Our starting design was a 119-residue nanobody that had no well-defined way of sitting on its target, a YdhG-like domain-containing protein from an unclassified Bacteroidota organism. Nothing was tested at the bench: all structures and effects on binding were computed.

The target sequence: MLGKYNHVDEYMQHLPSWMQPVFNQVRMLLLTFPEVTEKIRYNTPFYDCNGKMMIYFTVFQKTKLVLGFCNGYLLTDDVGILLHNQKQKYIRHWEFMHGAFIQDELLVQYIQQAINVSIHLQQTKHERKTR

The starting nanobody: EVQLVESGGGVVQPGGSLRLSCAASGSDFSEYDLAWYRQAPGKQRELVALIIGEDIIKSADSVKGRFTISRVNAKDTVYLQMNSLRPEDTALYYCYMHYEEDDVEEEYWGQGTLVTVSS

This is the structural model for those sequences.
Amino acid sequence: MLGKYNHVDEYMQHLPSWMQPVFNQVRMLLLTFPEVTEKIRYNTPFYDCNGKMMIYFTVFQKTKLVLGFCNGYLLTDDVGILLHNQKQKYIRHWEFMHGAFIQDELLVQYIQQAINVSIHLQQTKHERKTR
Amino acid sequence: EVQLVESGGGVVQPGGSLRLSCAASGSDFSEYDLAWYRQAPGKQRELVALIIGEDIIKSADSVKGRFTISRVNAKDTVYLQMNSLRPEDTALYYCYMHYEEDDVEEEYWGQGTLVTVSS
Repeated sequence: MLGKYNHVDEYMQHLPSWMQPVFNQVRMLLLTFPEVTEKIRYNTPFYDCNGKMMIYFTVFQKTKLVLGFCNGYLLTDDVGILLHNQKQKYIRHWEFMHGAFIQDELLVQYIQQAINVSIHLQQTKHERKTR
Repeated sequence: EVQLVESGGGVVQPGGSLRLSCAASGSDFSEYDLAWYRQAPGKQRELVALIIGEDIIKSADSVKGRFTISRVNAKDTVYLQMNSLRPEDTALYYCYMHYEEDDVEEEYWGQGTLVTVSS
């Protein structure tokens, strides 16, 4: 068994205290989408789109709460909010630091894009498998 | 049936390097999450490095900066590049493969490959 936590609530309780309200606010936005399901994988909260990995939380050096977009390379990022770790080919990150102001409408737009990209990729992958 | 075969273990001096390999057969490797675990004598098995999907990587603090996990799906192989080896890295290293989607969960373990770091 790889993970220590059975539920996302346990994960949240172990975050630095300032991260907890930020985590909950973003989590609630994610869960407003009917395509999105929440689960814990390897001690990490994931937000799947129709059963496929789409978005996850992680923490960097206890100073940043990080929202990872698994197919972030395909998102349109005109405002430049997404960061790219060069070790990660596909993933892009939205980072929240202490005192972060959460832009709910912008975040909802990025989540909706991620959902659209995930659905498109799932359709394309299905077509390749059925050839 | 799925089988995992590790290789690349051996005896090495402190400061040395080894690359462990784990080849999978019997399943589409690309659909699995992959990890290396290790177990030193008298200790609990512990996670060393994990790759979720294609490139989400988590590592134990004790090996960060020294060990790198990678996968090559075309070869059905996961690697652990181990640099700057220390005596405390001496352990039996296990390849691990895990799938969890919807209500289905599968996990597979290799038999292990021994790494000994000593002068």

We count residues sequentially along each chain, without antibody numbering. Every mutation was on the binder, and each variant was built on the best design so far, the reference, replacing it only if predicted to be better.

## Positions 101 and 102

Bearing E101S and D102L in CDR3, the binder was predicted to bind less strongly. Two negative charges were gone, but neither design settled into a pose, so no contact explained the drop.

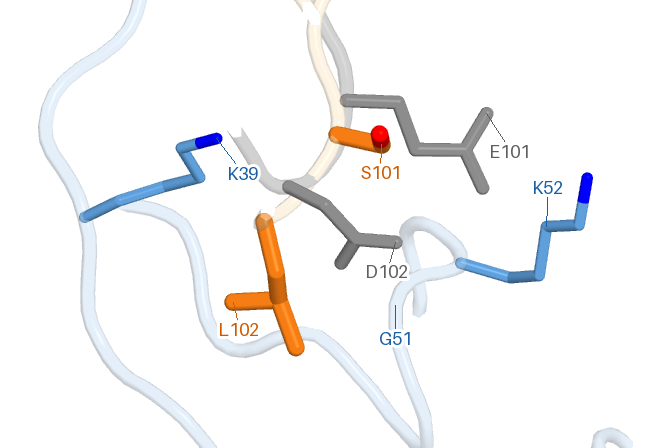
E101S and D102L near target K39, G51 and K52, with old side chains gray, new ones orange and target residues blue. In every panel, a dashed line is a polar contact in that particular model; a bond that most other predictions lack is treated as absent in the text.

## Position 98

According to the model, H98N in CDR3 appeared neutral for binding. One polar side chain replaced another, and the pose stayed uncertain. We kept the starting design.

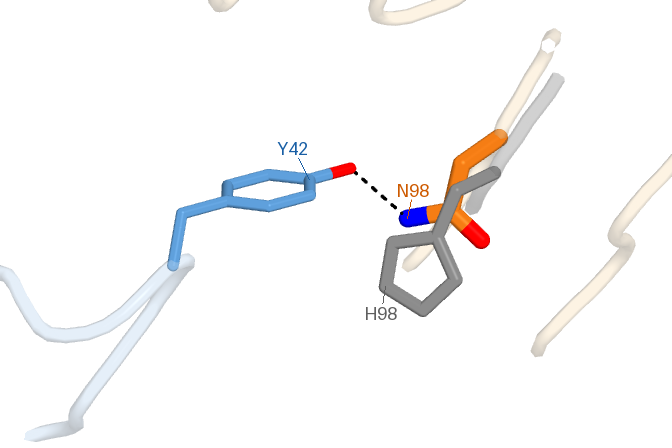
H98N beside target Y42.

## Positions 50 and 54

Had the binder taken on L50Y and E54V in CDR2, the expected result was a loss of binding. The pair added a ring and removed a charge, but there was still no dependable pose to interpret.

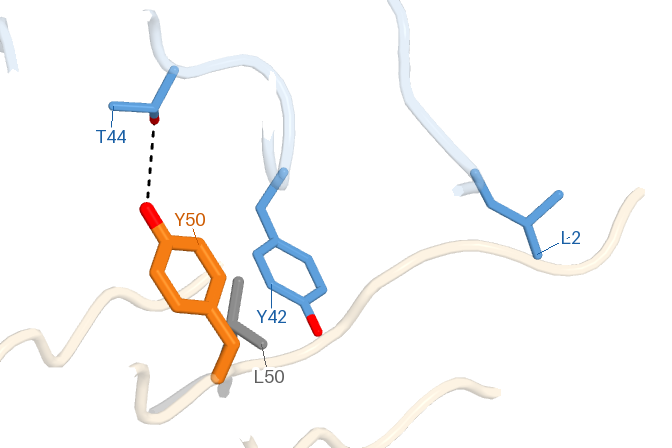
L50Y with target L2, Y42 and T44.

## Position 57

With I57Y in CDR2, the binder was predicted to bind more strongly. A pose now emerged, with CDR2 against the target's Q88–I91 loop. The tyrosine itself only grazed target Q88, too little to explain the gain. This variant became the reference.

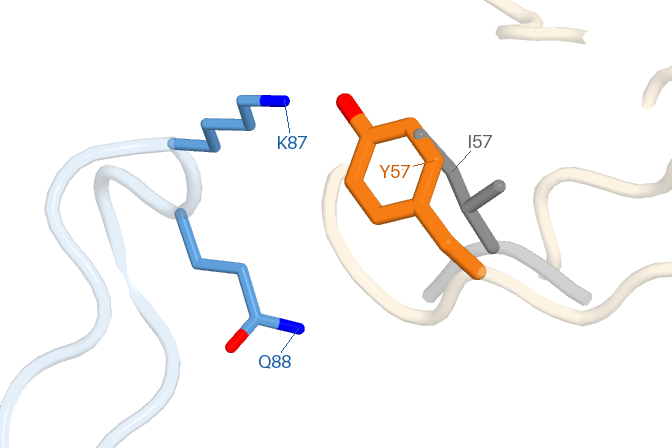
I57Y near target K87 and Q88.

## Positions 55, 56, 58 and 101

In the model, D55Y, I56F, K58F and E101W appeared to compromise binding severely. In the reference, binder D55 hydrogen-bonded to the backbone of target K89, Y90 and I91, while binder I56 rested on target F46, Y56 and I91. Binder K58 hydrogen-bonded to target T44, and binder E101 formed a salt bridge with target K52. With four aromatics in their place the pose dissolved, though no single mutation could be blamed.

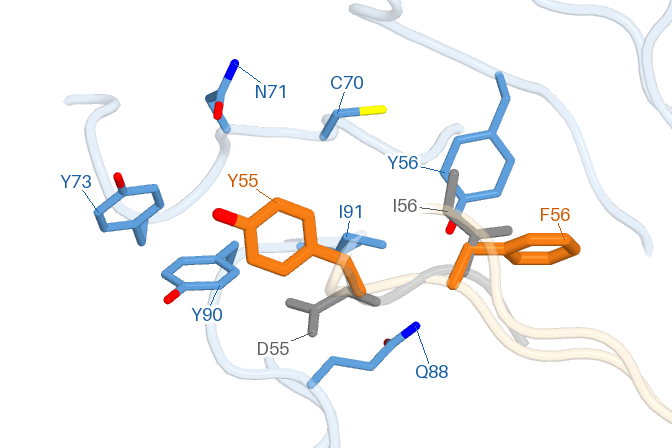
D55Y and I56F, laid onto the earlier design's pose, with target Y56, C70, Q88, Y90 and I91.

## Positions 55 and 98

Adopting D55I and H98Y meant a predicted loss of binding. Isoleucine could not reproduce the aspartate's side-chain hydrogen bonds, and the histidine that had hydrogen-bonded to target Y42 was gone too. Either could have cost the binder its defined pose.

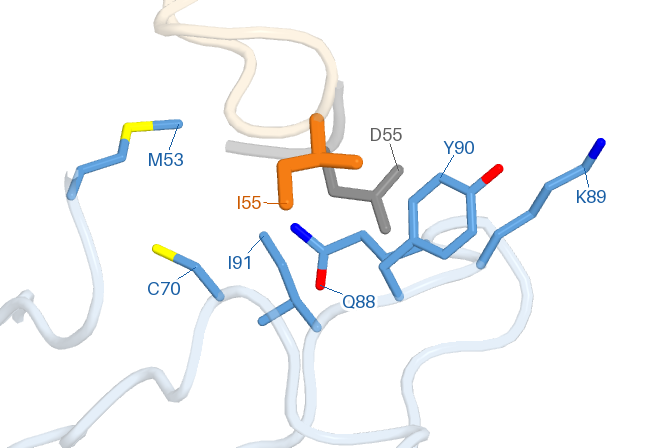
D55I against target Q88, K89, Y90 and I91.

## Position 55

Carrying D55M alone, the binder was expected to bind less strongly. The pose again became uncertain, this time from one mutation. A carboxylate can accept hydrogen bonds from several backbone NH groups at once, and methionine probably could not replace that grip on the target's K89–I91 stretch.

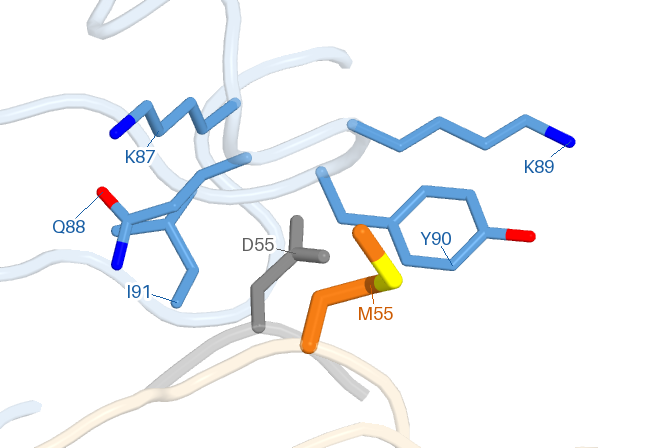
D55M beside the target segment from K87 to I91.

## Positions 98 and 101

By the computation, H98I and E101Y appeared neutral for binding. Binder I98 still leaned on target Y42, without the hydrogen bond. Binder Y101 traded the bridge to target K52 for packing on target R41, G51 and M53. Nearby, binder D102 picked up that lysine, and binder E100 swapped its bridge to target K39 for a backbone hydrogen bond with target R41. Gains and losses seemingly balanced, and the reference stood.

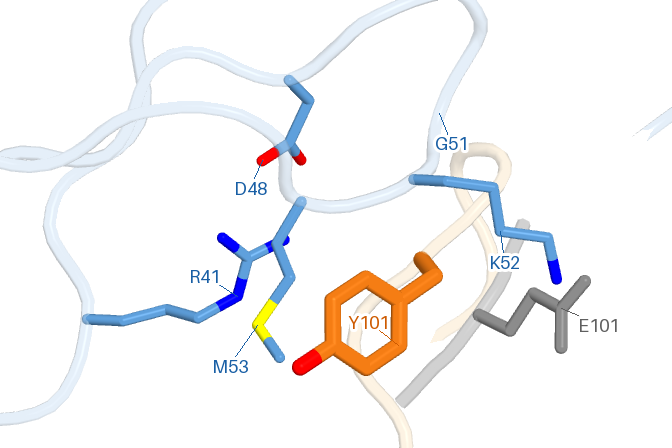
E101Y among target R41, G51, K52 and M53.

## Positions 33, 50, 56 and 96

Were the binder given D33E, L50D, I56V and Y96I, the predicted result would be a large loss of binding. Binder D33 in CDR1 and L50 had packed on target Y42, which binder Y96 just brushed. The variant had no reliable pose. Putting a charge against that ring and shrinking binder I56 were plausible costs, but we could not separate them.

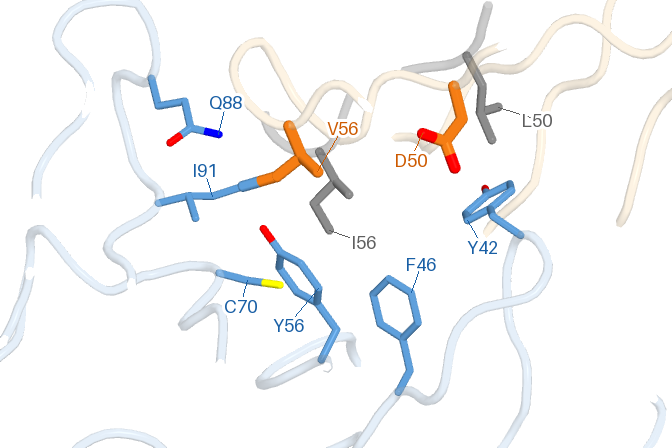
I56V and L50D with target Y42, F46, Y56 and I91.

## Positions 56 and 101

Bearing I56P and E101Q, the binder was predicted to bind more strongly. Position 56 left the hydrophobic patch of target F46, Y56 and I91, and its backbone took over from binder D55 in hydrogen-bonding to target Q88. Proline restricts the backbone and may have favored this arrangement.

Binder Y57 now packed on target Y56 and hydrogen-bonded to target T44, in place of binder K58. Binder Q101 touched target K52 without a salt bridge, while binder E100 gained one to target R41. Both mutations were carried forward.

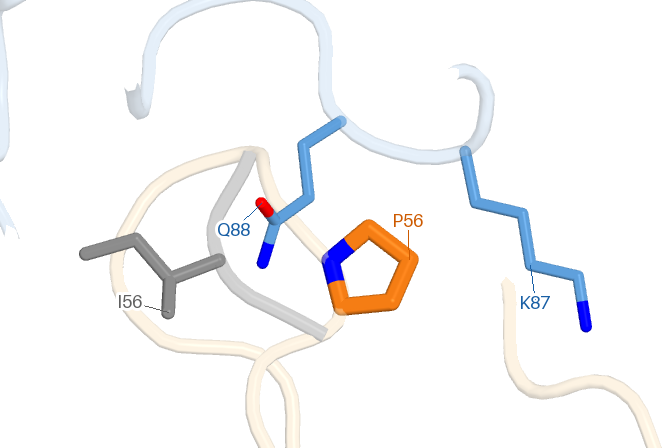
I56P near target K87 and Q88, with the old binder laid onto the new pose.

## Positions 33, 50, 55 and 102

In the prediction, D33P, L50F, D55N and D102G appeared to weaken binding greatly. No clear pose survived. Binder D33 and L50 had both contacted target Y42, whereas binder D102 had hardly reached the target. Asparagine kept D55's shape without its charge, perhaps loosening the grip on the target loop, but it was one change among four.

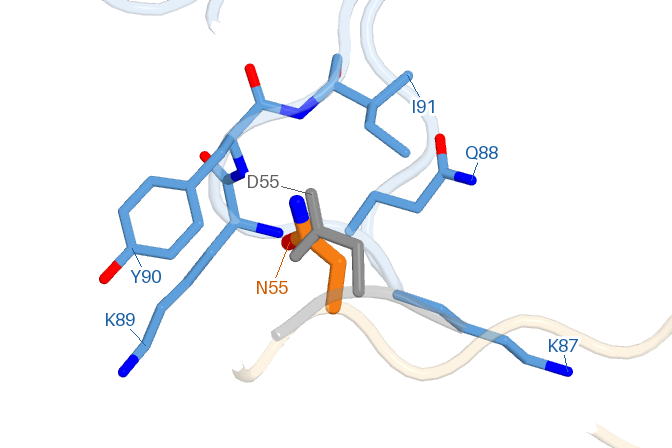
D55N, laid onto the earlier design's pose, beside target K87 to I91.

## Position 57 again

Taking on Y57V brought a predicted improvement in binding. Valine still packed on target Y56, gave up the hydrogen bond to target T44, and the pose shifted. Binder E54 formed a salt bridge with target K89, and binder K58 reached the backbone of target Y42 and N43. These gains may have outweighed the contacts that binder D33 and I52 lost with target Y42. This became the reference.

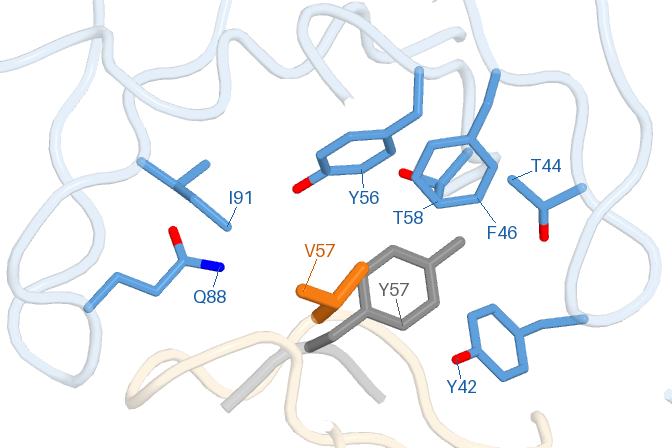
Y57V with target T44, F46, Y56 and I91.

## Position 56

With P56I, the binder was expected to bind far less strongly. Isoleucine returned to target F46, Y56 and I91, and the backbone bond to target Q88 disappeared. As the pose moved, binder E54 lost its bridge to target K89, and binder D55 its packing on target K89 and Y90. Filling the patch from position 56 apparently disturbed the hold on the loop.

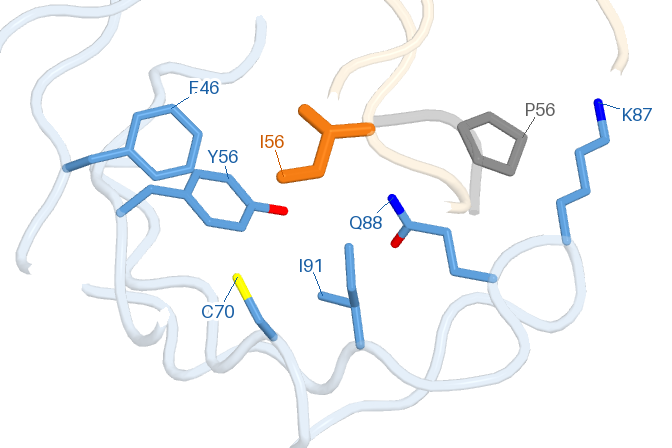
P56I with target F46, Y56, Q88 and I91.

## Positions 56 and 102

According to the model, P56L and D102L appeared to compromise binding badly. The reference had a backbone bond from binder P56 to target Q88 and a salt bridge from binder D102 to target K52; the variant had no settled pose. That fitted a preference for proline, although the lost charge may also have mattered.

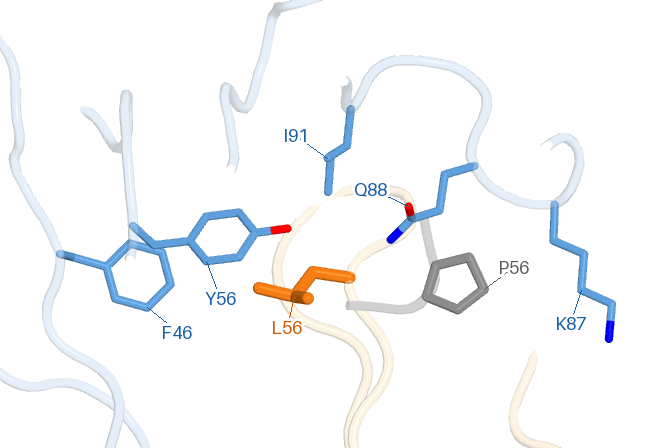
P56L with target F46, Y56, Q88 and I91.

## Positions 54, 57, 58 and 99

Once the binder took on E54D, V57Y, K58L and Y99K, the predicted result was a large improvement in binding. Where valine had reached only target Y56, binder Y57 spread across target F46, Y56, C70 and I91. Binder L58 exchanged lysine's hydrogen bonds for packing on target T44 and Y56. Binder D54 lost the bridge to target K89, and position 99 had no lasting contact before or after.

Binder P56 also gained packing on target Q88, and framework T68 a hydrogen bond to target K87. Burying the hydrophobic patch was the likeliest benefit, though no mutation was isolated. Since valine had earlier beaten tyrosine, the ring's value probably depended on its neighbors. All four went into the reference.

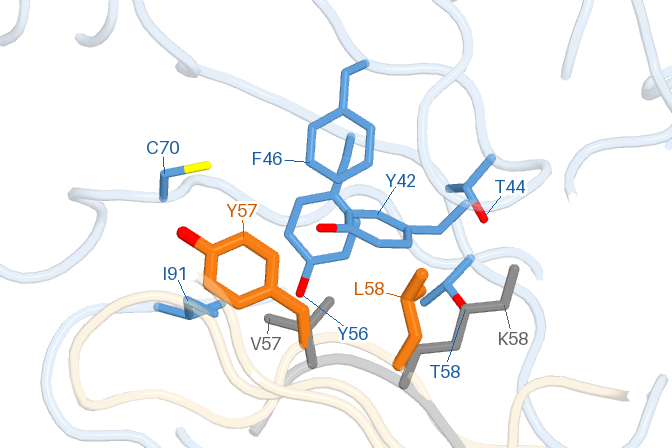
V57Y and K58L with target T44, F46, Y56, C70 and I91.

## Positions 58 and 100

Bearing L58N and E100D, the binder was predicted to bind much less strongly. Binder D100 kept both salt bridges, to target K39 and R41. Polar N58, however, left target T44 and Y56, and binder Y57 lost target F46 and C70. That pointed to position 58, without proving it.

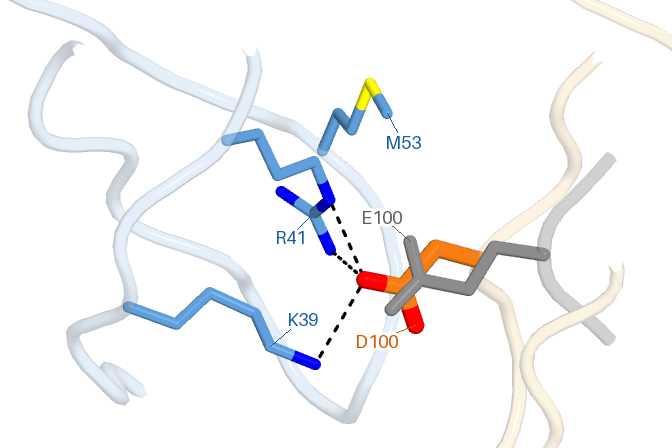
E100D with target K39, R41 and M53.

## Positions 54 and 56

By the computation, D54E and P56I appeared to reduce binding sharply. Position 54 only skimmed the target either way. Binder I56 moved from target K87 and Q88 onto target M53, Y56 and I91, the pose shifted, and binder Y57 lost target F46 and Y56. The two side chains seemed to compete for one patch.

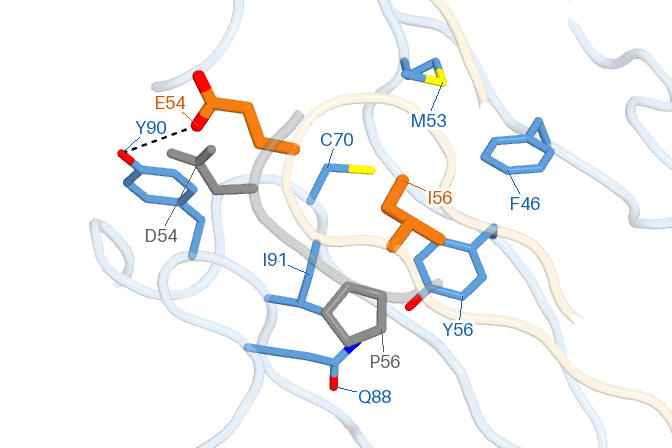
P56I and D54E with target F46, M53, Y56, Q88, Y90 and I91.

## The design and its target

The best design carried E54D, I56P, I57Y, K58L, Y99K and E101Q. It was predicted to bind far better than the start, with a confidently modelled interface.

Its sequence: EVQLVESGGGVVQPGGSLRLSCAASGSDFSEYDLAWYRQAPGKQRELVALIIGDDPYLSADSVKGRFTISRVNAKDTVYLQMNSLRPEDTALYYCYMHKEQDDVEEEYWGQGTLVTVSS

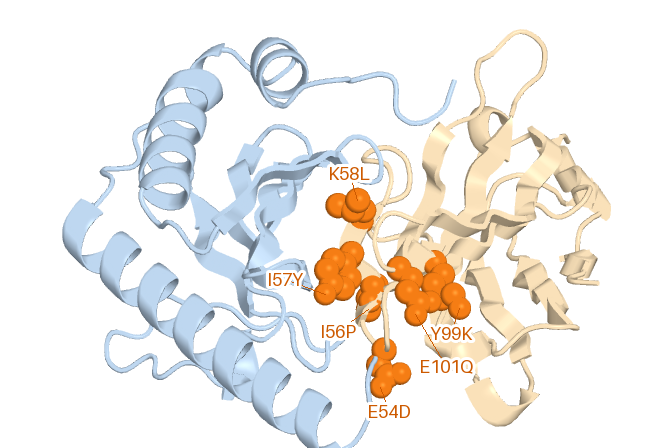
The final complex, target pale blue and binder pale orange, with side chains that differ from the start as orange spheres.

The predictions favored an interface carried by binder positions 55 to 58: aspartate at 55 to grip the backbone of target K89–I91, proline at 56 against target K87 and Q88, and tyrosine at 57 with leucine at 58 to cover the hydrophobic surface around target Y56. Around that core, binder D33, L50 and H98 met target Y42, binder I52 packed on target M53, and an acid at binder position 100 paired with target K39 and R41. Framework D61, K64 and T68 added contacts with target Q61, F60 and K87, respectively.

The predictions disfavored replacing binder D55, putting a larger aliphatic side chain in place of P56 and, less certainly, a small polar residue at 58 beside Y57. Individual salt bridges to target K52 and K89 looked expendable, while the hold on the target's loop and the packing beside it seemed most worth protecting.